Student: The target is a putative Xre family DNA-binding protein from Dehalococcoides.

Target sequence: MVRVELKREALEKNLIRQNCSKKELAYRIGVSRSYLSGVCSGRIEPSASMRQRFLEYFKCTFDDLFLIRDGEKCKTN

Starting nanobody: DVQLVESGGGLVNPGGSLRLSCAASGRTISTDAVGWFRQAPGKEREFVVAISPSGSTYDAVSLEGRFTISRDNAKNTVYLQINSLRPEDTAVYYCASFEDDDDADYSDEFFYDYWGQGTLVTVSS

In silico complex, binder last:
């Protein structure tokens, strides 16, 4: 299984370029700041549709803002 | 643009006290949550204390109430009173703020949009 994570530093840089607070971002893409925090920390995995909202807002590509990580376990099958 | 400028750091003996100031410009912080964070050498930055626009305060339980935050909206300034200083309190102290609402988590760094550059507090023996 793979897991998609948001690149926190990339998000912060994009917010700066847009002169945009986290409150404003949350409002614009239709989520709470708590949700954004969860996504940035890796506690919440953003859905494909949610990822698309980020990409459309920032006008960037998947690799600019997200990374794919192996959903690692202590053991393999 | 918004600036937060911390001041009041310095070298102090154990058991001493310091008052740090955070002066804001570029926005009125009376409707903001304002918090203090600190980063000791080689450690992650950690939450210290915050104050809401209504004056409610939130502090890290591990700090045992030695850190008191207050605000002076007329001066657009927030203060951190640090009492009974210990060597482990040595850190760079950062002031930060965000626009408050019902969805706030005052201890979560993610919520803070504006950050100062920090002021160094050194506690020696």
């Amino acid at each position: 299984m793979v897991r998609v994570e948001l690149k926190r530093e990339a998000l912060e840089k994009n917010l700066i370029r847009q002169n945009c607070s986290k409150k404003e971002l949350a409002y614009r893409i239709g989520v709470s700041r708590s949700y954004l925090s969860g996504v940035c920390s890796g506690r919440i995995e953003p859905s494909a549709s949610m990822r698309q909202r980020f990409l459309e807002y920032f006008k960037c590509t998947f690799d600019d803002l997200f990374l794919i990580r192996d959903g690692e376990k202590c053991k393999t099958n | 643009d918004v600036q937060l400028v911390e001041s009041g750091g310095g070298l102090v003996n154990p058991g001493g006290s310091l008052r740090l100031s955070c002066a804001a410009s570029g926005r009125t912080i009376s409707t903001d949550a304002v918090g203090w964070f600190r980063q000791a050498p080689g450690k992650e930055r950690e939450f210290v204390v915050a104050i809401s626009p209504s004056g409610s305060t939130y502090d890290a339980v591990s700090l045992e109430g030695r850190f008191t935050i207050s605000r002076d909206n007329a001066k657009n300034t927030v203060y951190l009173q640090i009492n009974s200083l210990r060597p482990e309190d040595t850190a760079v102290y950062y002031c930060a703020s965000f626009e408050d609402d019902d969805d706030a988590d005052y201890s979560d760094e993610f919520f803070y949009d504006y950050w100062g550059q920090g002021t160094l507090v050194t506690v020696s023996s």

Tutor: All the structures and binding outcomes we discuss are computed predictions, not measurements.

Student: Numbering sequentially along each chain, what does F98Y do in the nanobody's CDR3 loop?

Tutor: Predicted affinity rises over the starting design. The phenylalanine only grazes the target's R33, whereas the tyrosine rests against it. Nearby, the binder's D101 gains a salt bridge with the target's K23. Tyrosine keeps the aromatic ring and adds a hydroxyl, which may suit the polar surroundings of an arginine, though the benefit could also come through that new salt bridge. This mutant becomes the parent, the design on which further substitutions are made.

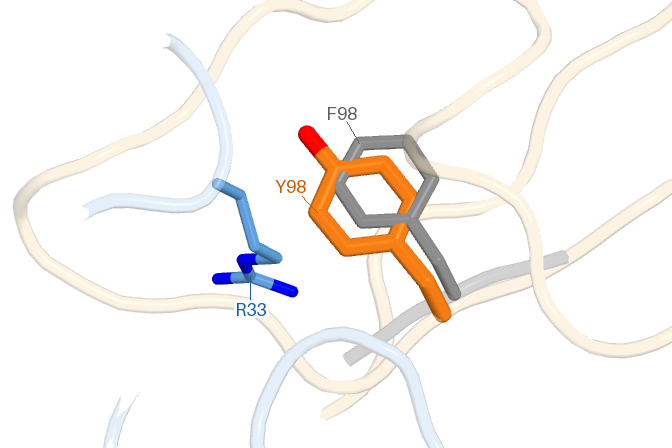
F98Y beside the target's R33, with the old side chain gray, the new one orange and the target residue blue. Each close-up shows one of several predicted models, with close polar atoms joined by dashes; the text counts only contacts that most of the models share.

Student: What about F110H, further along CDR3?

Tutor: It comes out far behind the parent in the prediction. F110 lies against the target's L11, K22, L36, S37 and C40, and its backbone hydrogen-bonds to K22. With histidine, the nanobody has no reliable placement on the target, so there are no new contacts to read. My inference is that a smaller, more polar ring is a poor match for this largely nonpolar patch. The parent keeps F110.

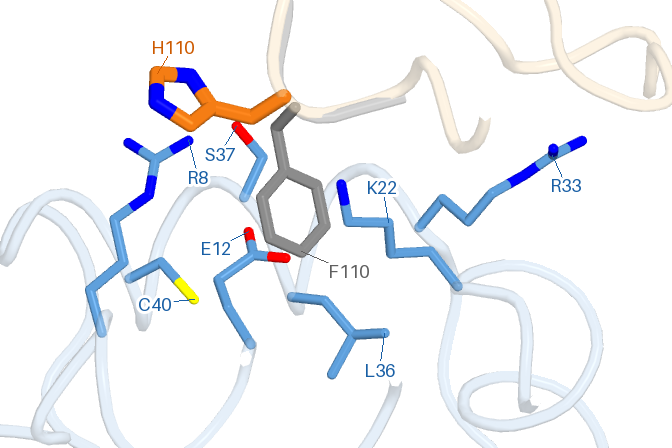
F110H overlaid on the parent's pose, with target residues including K22, L36, S37 and C40.

Student: And glutamine at the same position, F110Q?

Tutor: Predicted binding is greatly reduced, and the mutant's position on the target is uncertain. Glutamine has reasonable length, but it is flexible and ends in a polar amide. It probably cannot replace the flat, greasy surface that phenylalanine offers the target's L36 and C40.

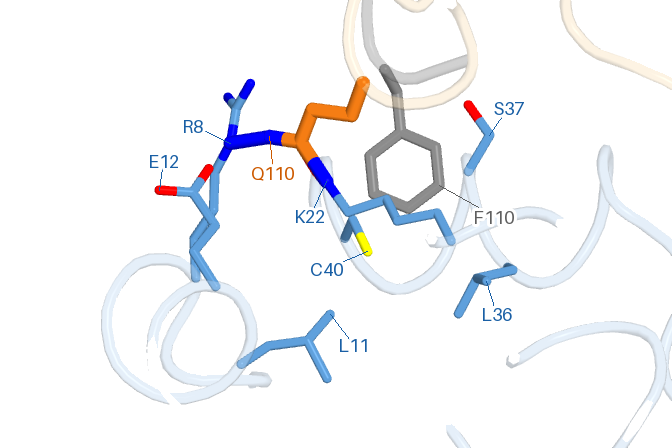
F110Q among target residues including L11, K22, L36, S37 and C40.

Student: How does E99Y fare, also in CDR3?

Tutor: Predicted affinity falls sharply. In the parent, E99 lies along the target's K23 and forms a salt bridge with it, while its backbone hydrogen-bonds to the target's R33. No dependable complex emerges with tyrosine. The backbone bond could in principle survive a change of side chain, so the likelier causes are the lost negative charge and the bulk of a ring beside that lysine.

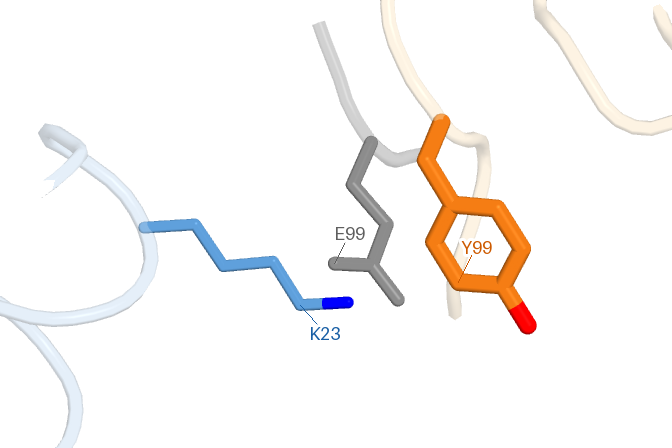
E99Y next to the target's K23.

Student: What happens with F111Y in the same loop?

Tutor: This mutant comes out ahead in the prediction. F111 sits against the target's R33 and S34. Tyrosine preserves that packing and adds a hydrogen bond to the backbone of S34. The gain plausibly comes from giving a polar group a partner without giving up the ring's fit. The substitution is carried forward, making the parent F98Y/F111Y.

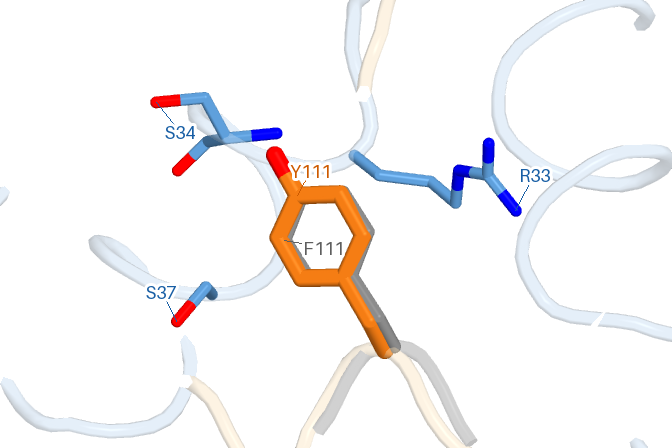
F111Y with the target's R33, S34 and S37.

Student: On that parent, what does F110S do?

Tutor: Predicted affinity is much lower. Here F110 nestles against the target's K22, L36, S37 and C40, still with its backbone hydrogen bond to K22. The serine mutant cannot be placed with confidence. Serine is tiny and polar, so it would presumably leave most of the space under the ring unfilled.

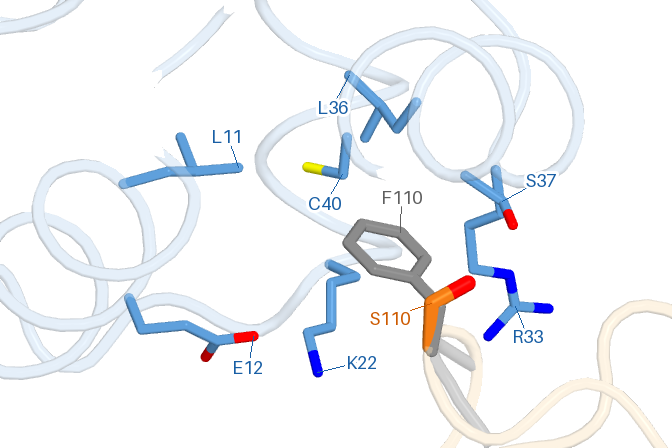
F110S superimposed on the parent's pose, near target residues including K22, L36, S37 and C40.

Student: Suppose the binder's new tyrosine becomes glutamine, Y111Q?

Tutor: Predicted binding is strongly reduced. Y111 supplies both packing against the target's R33 and S34 and the hydrogen bond to the S34 backbone, and with glutamine no trustworthy arrangement is found. Glutamine can form hydrogen bonds too, yet phenylalanine, whose side chain cannot, supports a complex at this position. That suggests the ring is the foundation and the hydroxyl a refinement.

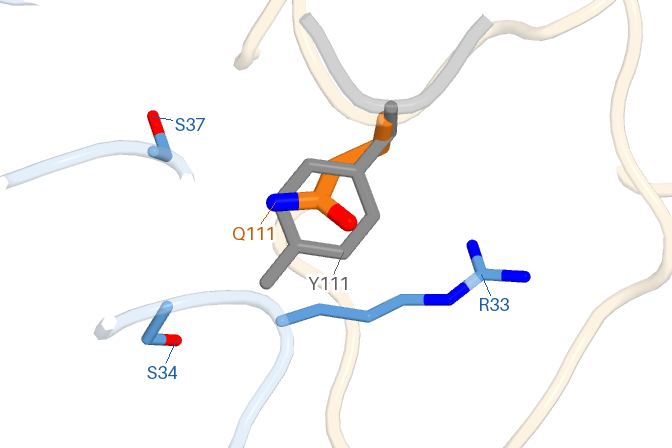
Y111Q alongside the target's R33, S34 and S37.

Student: What is the result of D101Q in CDR3?

Tutor: It ends up far behind in the prediction. The parent's D101 forms salt bridges with the target's K23 and R33, whereas the mutant has no well-defined binding mode. Glutamine remains polar, but it is neutral and longer. A negative charge appears to matter between these positive side chains, although this substitution alone cannot separate charge from length.

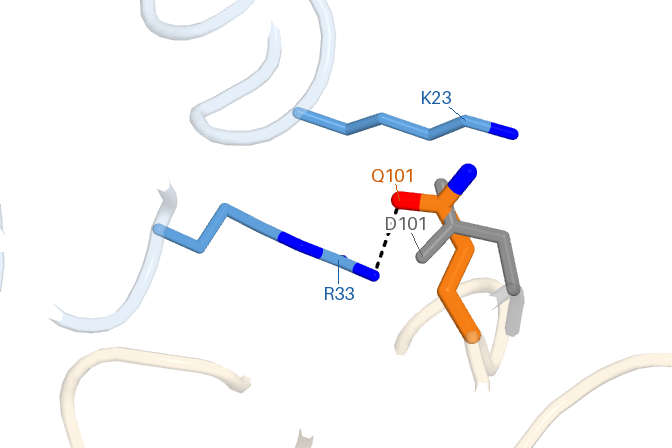
D101Q with the target's K23 and R33.

Student: What about introducing a negative charge with F110D?

Tutor: Predicted affinity falls steeply, and the prediction does not settle on a complex. The target's K22 is close by, but F110 meets it through packing and a backbone hydrogen bond, and a lysine has a long nonpolar stem as well as a charged tip. Aspartate would remove the ring and put a charge near the target's L36 and C40, where shedding its water is likely to be costly.

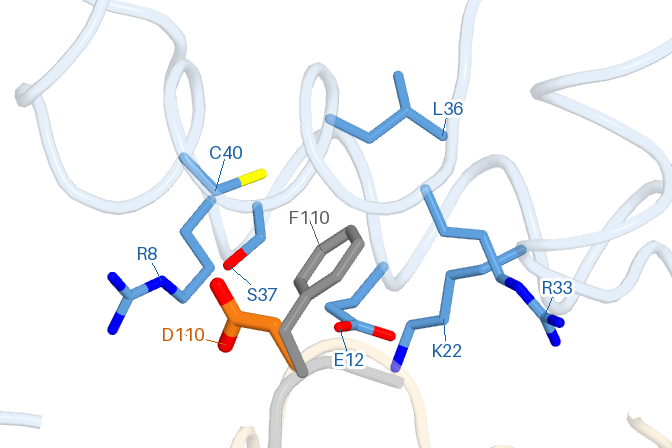
F110D laid onto the parent's pose, with target residues including K22, R33, L36 and C40.

Student: Over in CDR1, how does D32Y do?

Tutor: Predicted binding is essentially unchanged. Neither the binder's aspartate nor the tyrosine replacing it makes a lasting contact with the target. That probably explains why such a big change in size and charge has so little effect. The parent retains D32.

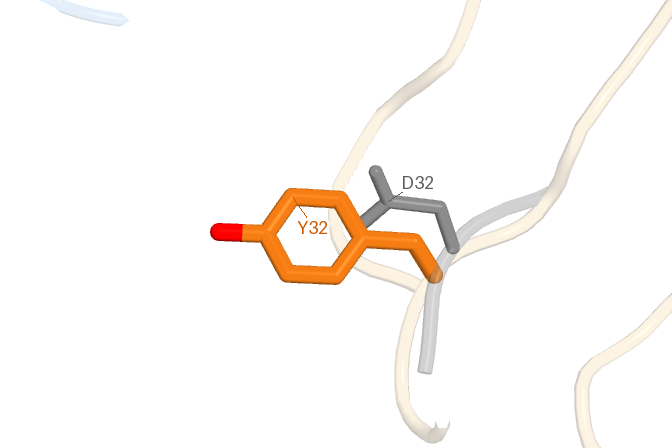
D32Y in the binder, with no target residue close enough to be drawn.

Student: Back in CDR3, what does F110T give?

Tutor: A much lower predicted affinity, with no convincing placement of the nanobody. Threonine has a methyl group that serine lacks, but it is still short and polar. It seems unable to span the target's K22, L36, S37 and C40 as the phenyl ring does.

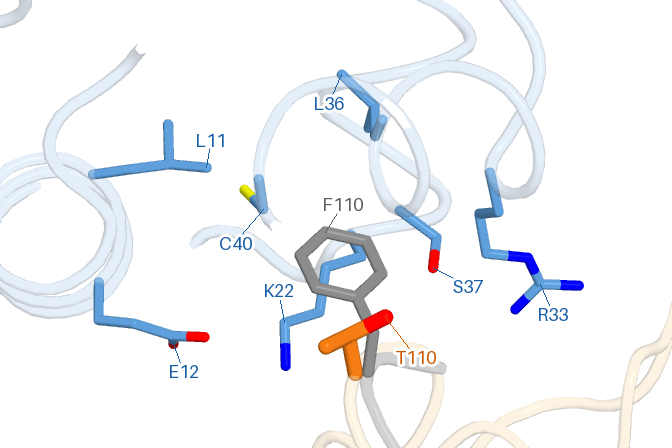
F110T set on the parent's pose, among target residues including K22, L36, S37 and C40.

Student: And Y98N, near the start of that loop?

Tutor: The mutant comes out a long way behind in the prediction. Y98 leans on the target's R33, while the asparagine version yields no dependable structure of the complex. Aromatic rings often pack well against arginine, and a short amide offers much less surface. So the earlier gain from tyrosine probably reflects a hydroxyl carried on a ring, and polarity alone does not appear sufficient.

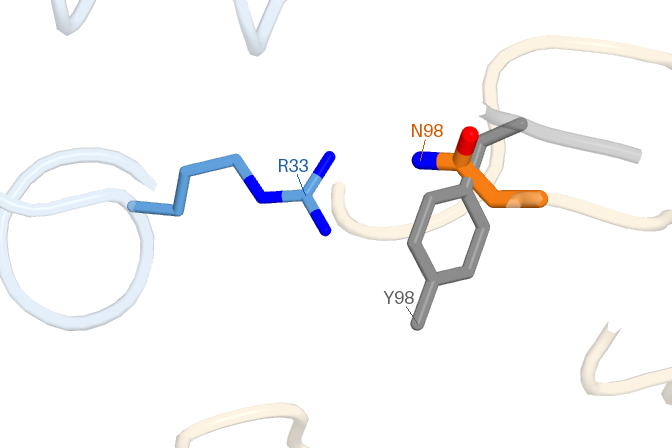
Y98N beside the target's R33.

Student: How does F110H behave now that the parent includes F111Y?

Tutor: Predicted binding is again greatly reduced. Where phenylalanine covers the patch around the target's L36 and C40, histidine leaves the whole pose in doubt. The extra hydrogen bond from the binder's neighbouring Y111 apparently does not compensate for a more polar ring here.

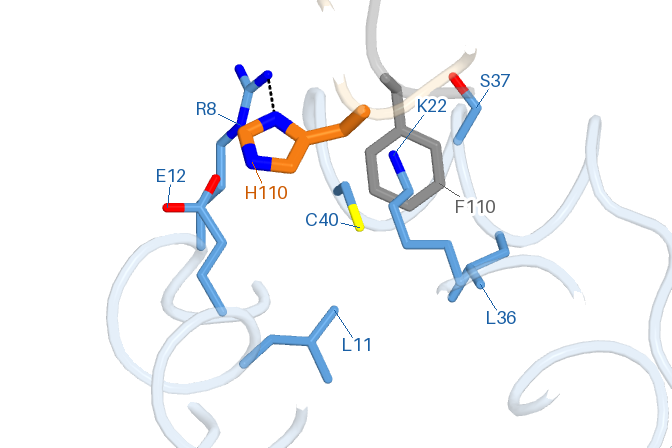
F110H with target residues including L11, K22, L36, S37 and C40.

Student: What about D102G, within the acidic stretch of CDR3?

Tutor: Predicted affinity is lower, though the drop is less severe than for the F110 mutants. Neither D102 nor the glycine touches the target consistently, and the contacts change elsewhere: the binder's D101 gains packing against the target's K23, while the binder's D103 loses its packing against the target's S32. Glycine frees the backbone, so it may alter how the loop presents these neighbours. D102 stays.

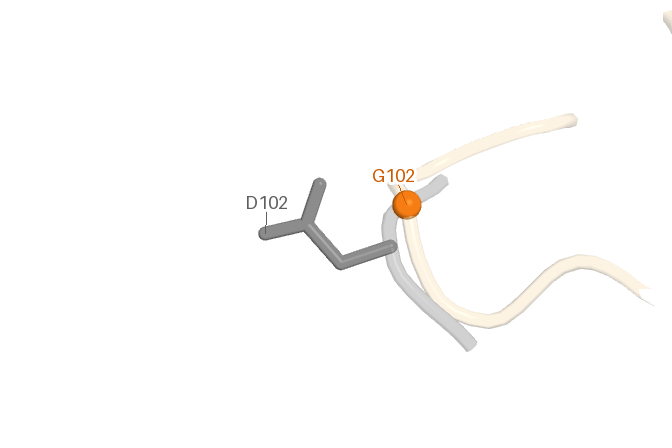
D102G in the binder, with no target residue near enough to show.

Student: What does D113S do toward the end of the loop?

Tutor: Predicted affinity falls a great deal. D113 sits against the target's S21 and hydrogen-bonds to the backbone of the target's K22. With serine, the binding geometry is unresolved. A carboxylate is a good acceptor for a backbone NH, especially at the start of a helix, and the shorter, neutral serine may lack the reach or strength to replace it.

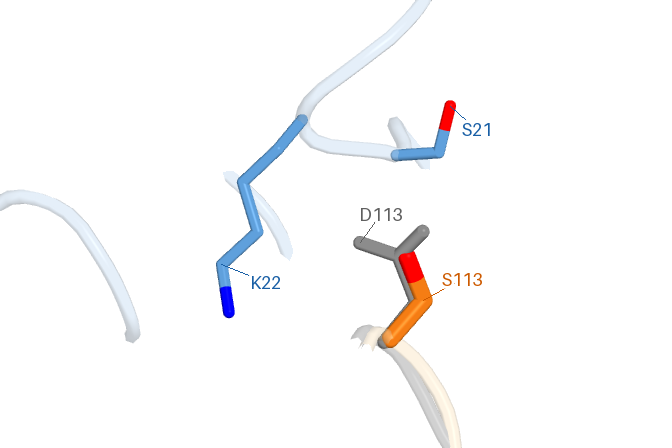
D113S overlaid on the parent's pose beside the target's S21 and K22.

Student: And F110Q on the current parent?

Tutor: It comes out far behind in the prediction, as it does on the earlier parent. Once more, no credible pose replaces the one in which F110 covers the target's K22, L36, S37 and C40. Seeing this on both backgrounds supports the inference that a flexible amide cannot stand in for the nonpolar ring.

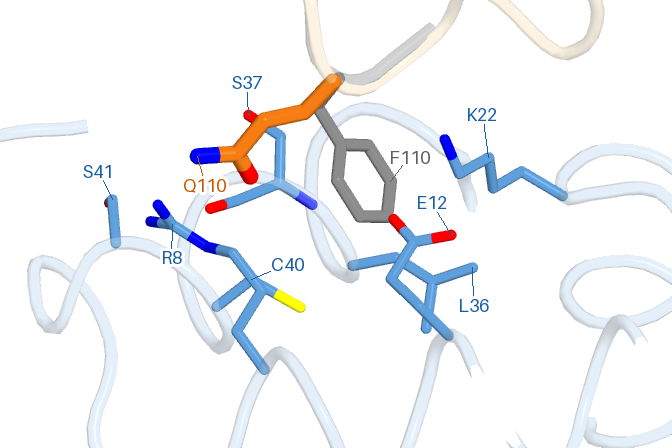
F110Q placed on the parent's pose, with target residues including K22, L36, S37 and C40.

Student: How does D103G in CDR3 turn out?

Tutor: Predicted binding is heavily reduced. D103 packs against the target's S32 and R33 and forms a salt bridge with R33. It also hydrogen-bonds to that arginine's backbone, and its own backbone bonds to R33 as well. Glycine keeps no stable contact with the target. The losses spread, too: the binder's D101 loses its salt bridge to the target's K23, and the binder's Y111 no longer packs against the target's S34. D103 therefore seems both to grip the target and to hold other parts of the loop in place.

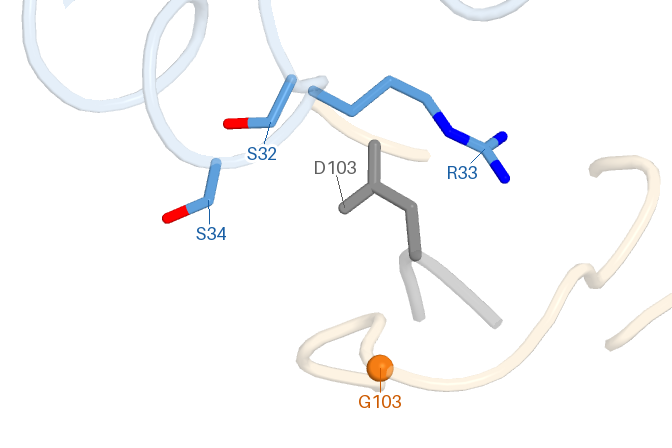
D103G with the target's S32, R33 and S34.

Student: Which design is best overall?

Tutor: F98Y/F111Y. Its predicted affinity is much higher than that of the starting nanobody, although confidence in the modelled interface is only moderate.

Final sequence: DVQLVESGGGLVNPGGSLRLSCAASGRTISTDAVGWFRQAPGKEREFVVAISPSGSTYDAVSLEGRFTISRDNAKNTVYLQINSLRPEDTAVYYCASYEDDDDADYSDEFYYDYWGQGTLVTVSS

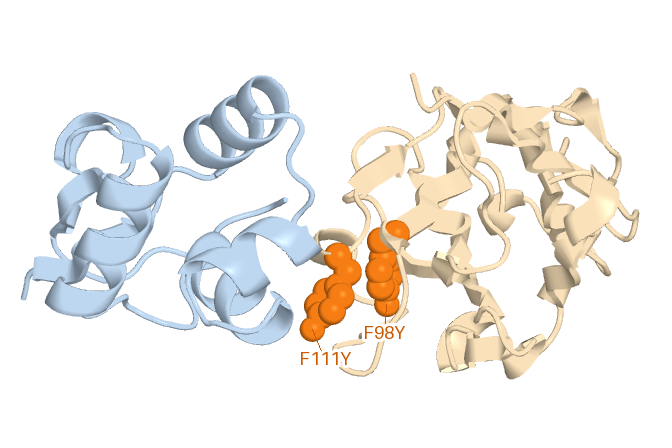
The whole final complex, with the target pale blue, the binder pale orange and the side chains of F98Y/F111Y as orange spheres.

Student: So what does this target want from a binder?

Tutor: The predictions favor a CDR3 that combines aromatic packing with well-placed acids. They favor phenylalanine at binder position 110, over the target's K22, L36, S37 and C40. At binder positions 98 and 111 they favor tyrosines against the target's R33, with Y111 also bonding to the backbone of the target's S34.

Among the acids, the binder's E99, D101 and D103 pair with the positive patch formed by the target's K23 and R33, and the binder's D113 bonds to the backbone of the target's K22. The binder's D108 and the backbone of its Y112 add hydrogen bonds to the target's S37 and K22 respectively, though no mutant tests them.

The predictions argue against small, polar or charged replacements for the binder's F110, amides in place of its Y98 or Y111, neutral replacements for the tested acids that contact the target, and glycine at its positions 102 or 103. Other large nonpolar residues at 110 remain untested. The gains in predicted affinity come from keeping an existing ring and adding a hydroxyl where the target's surface is polar.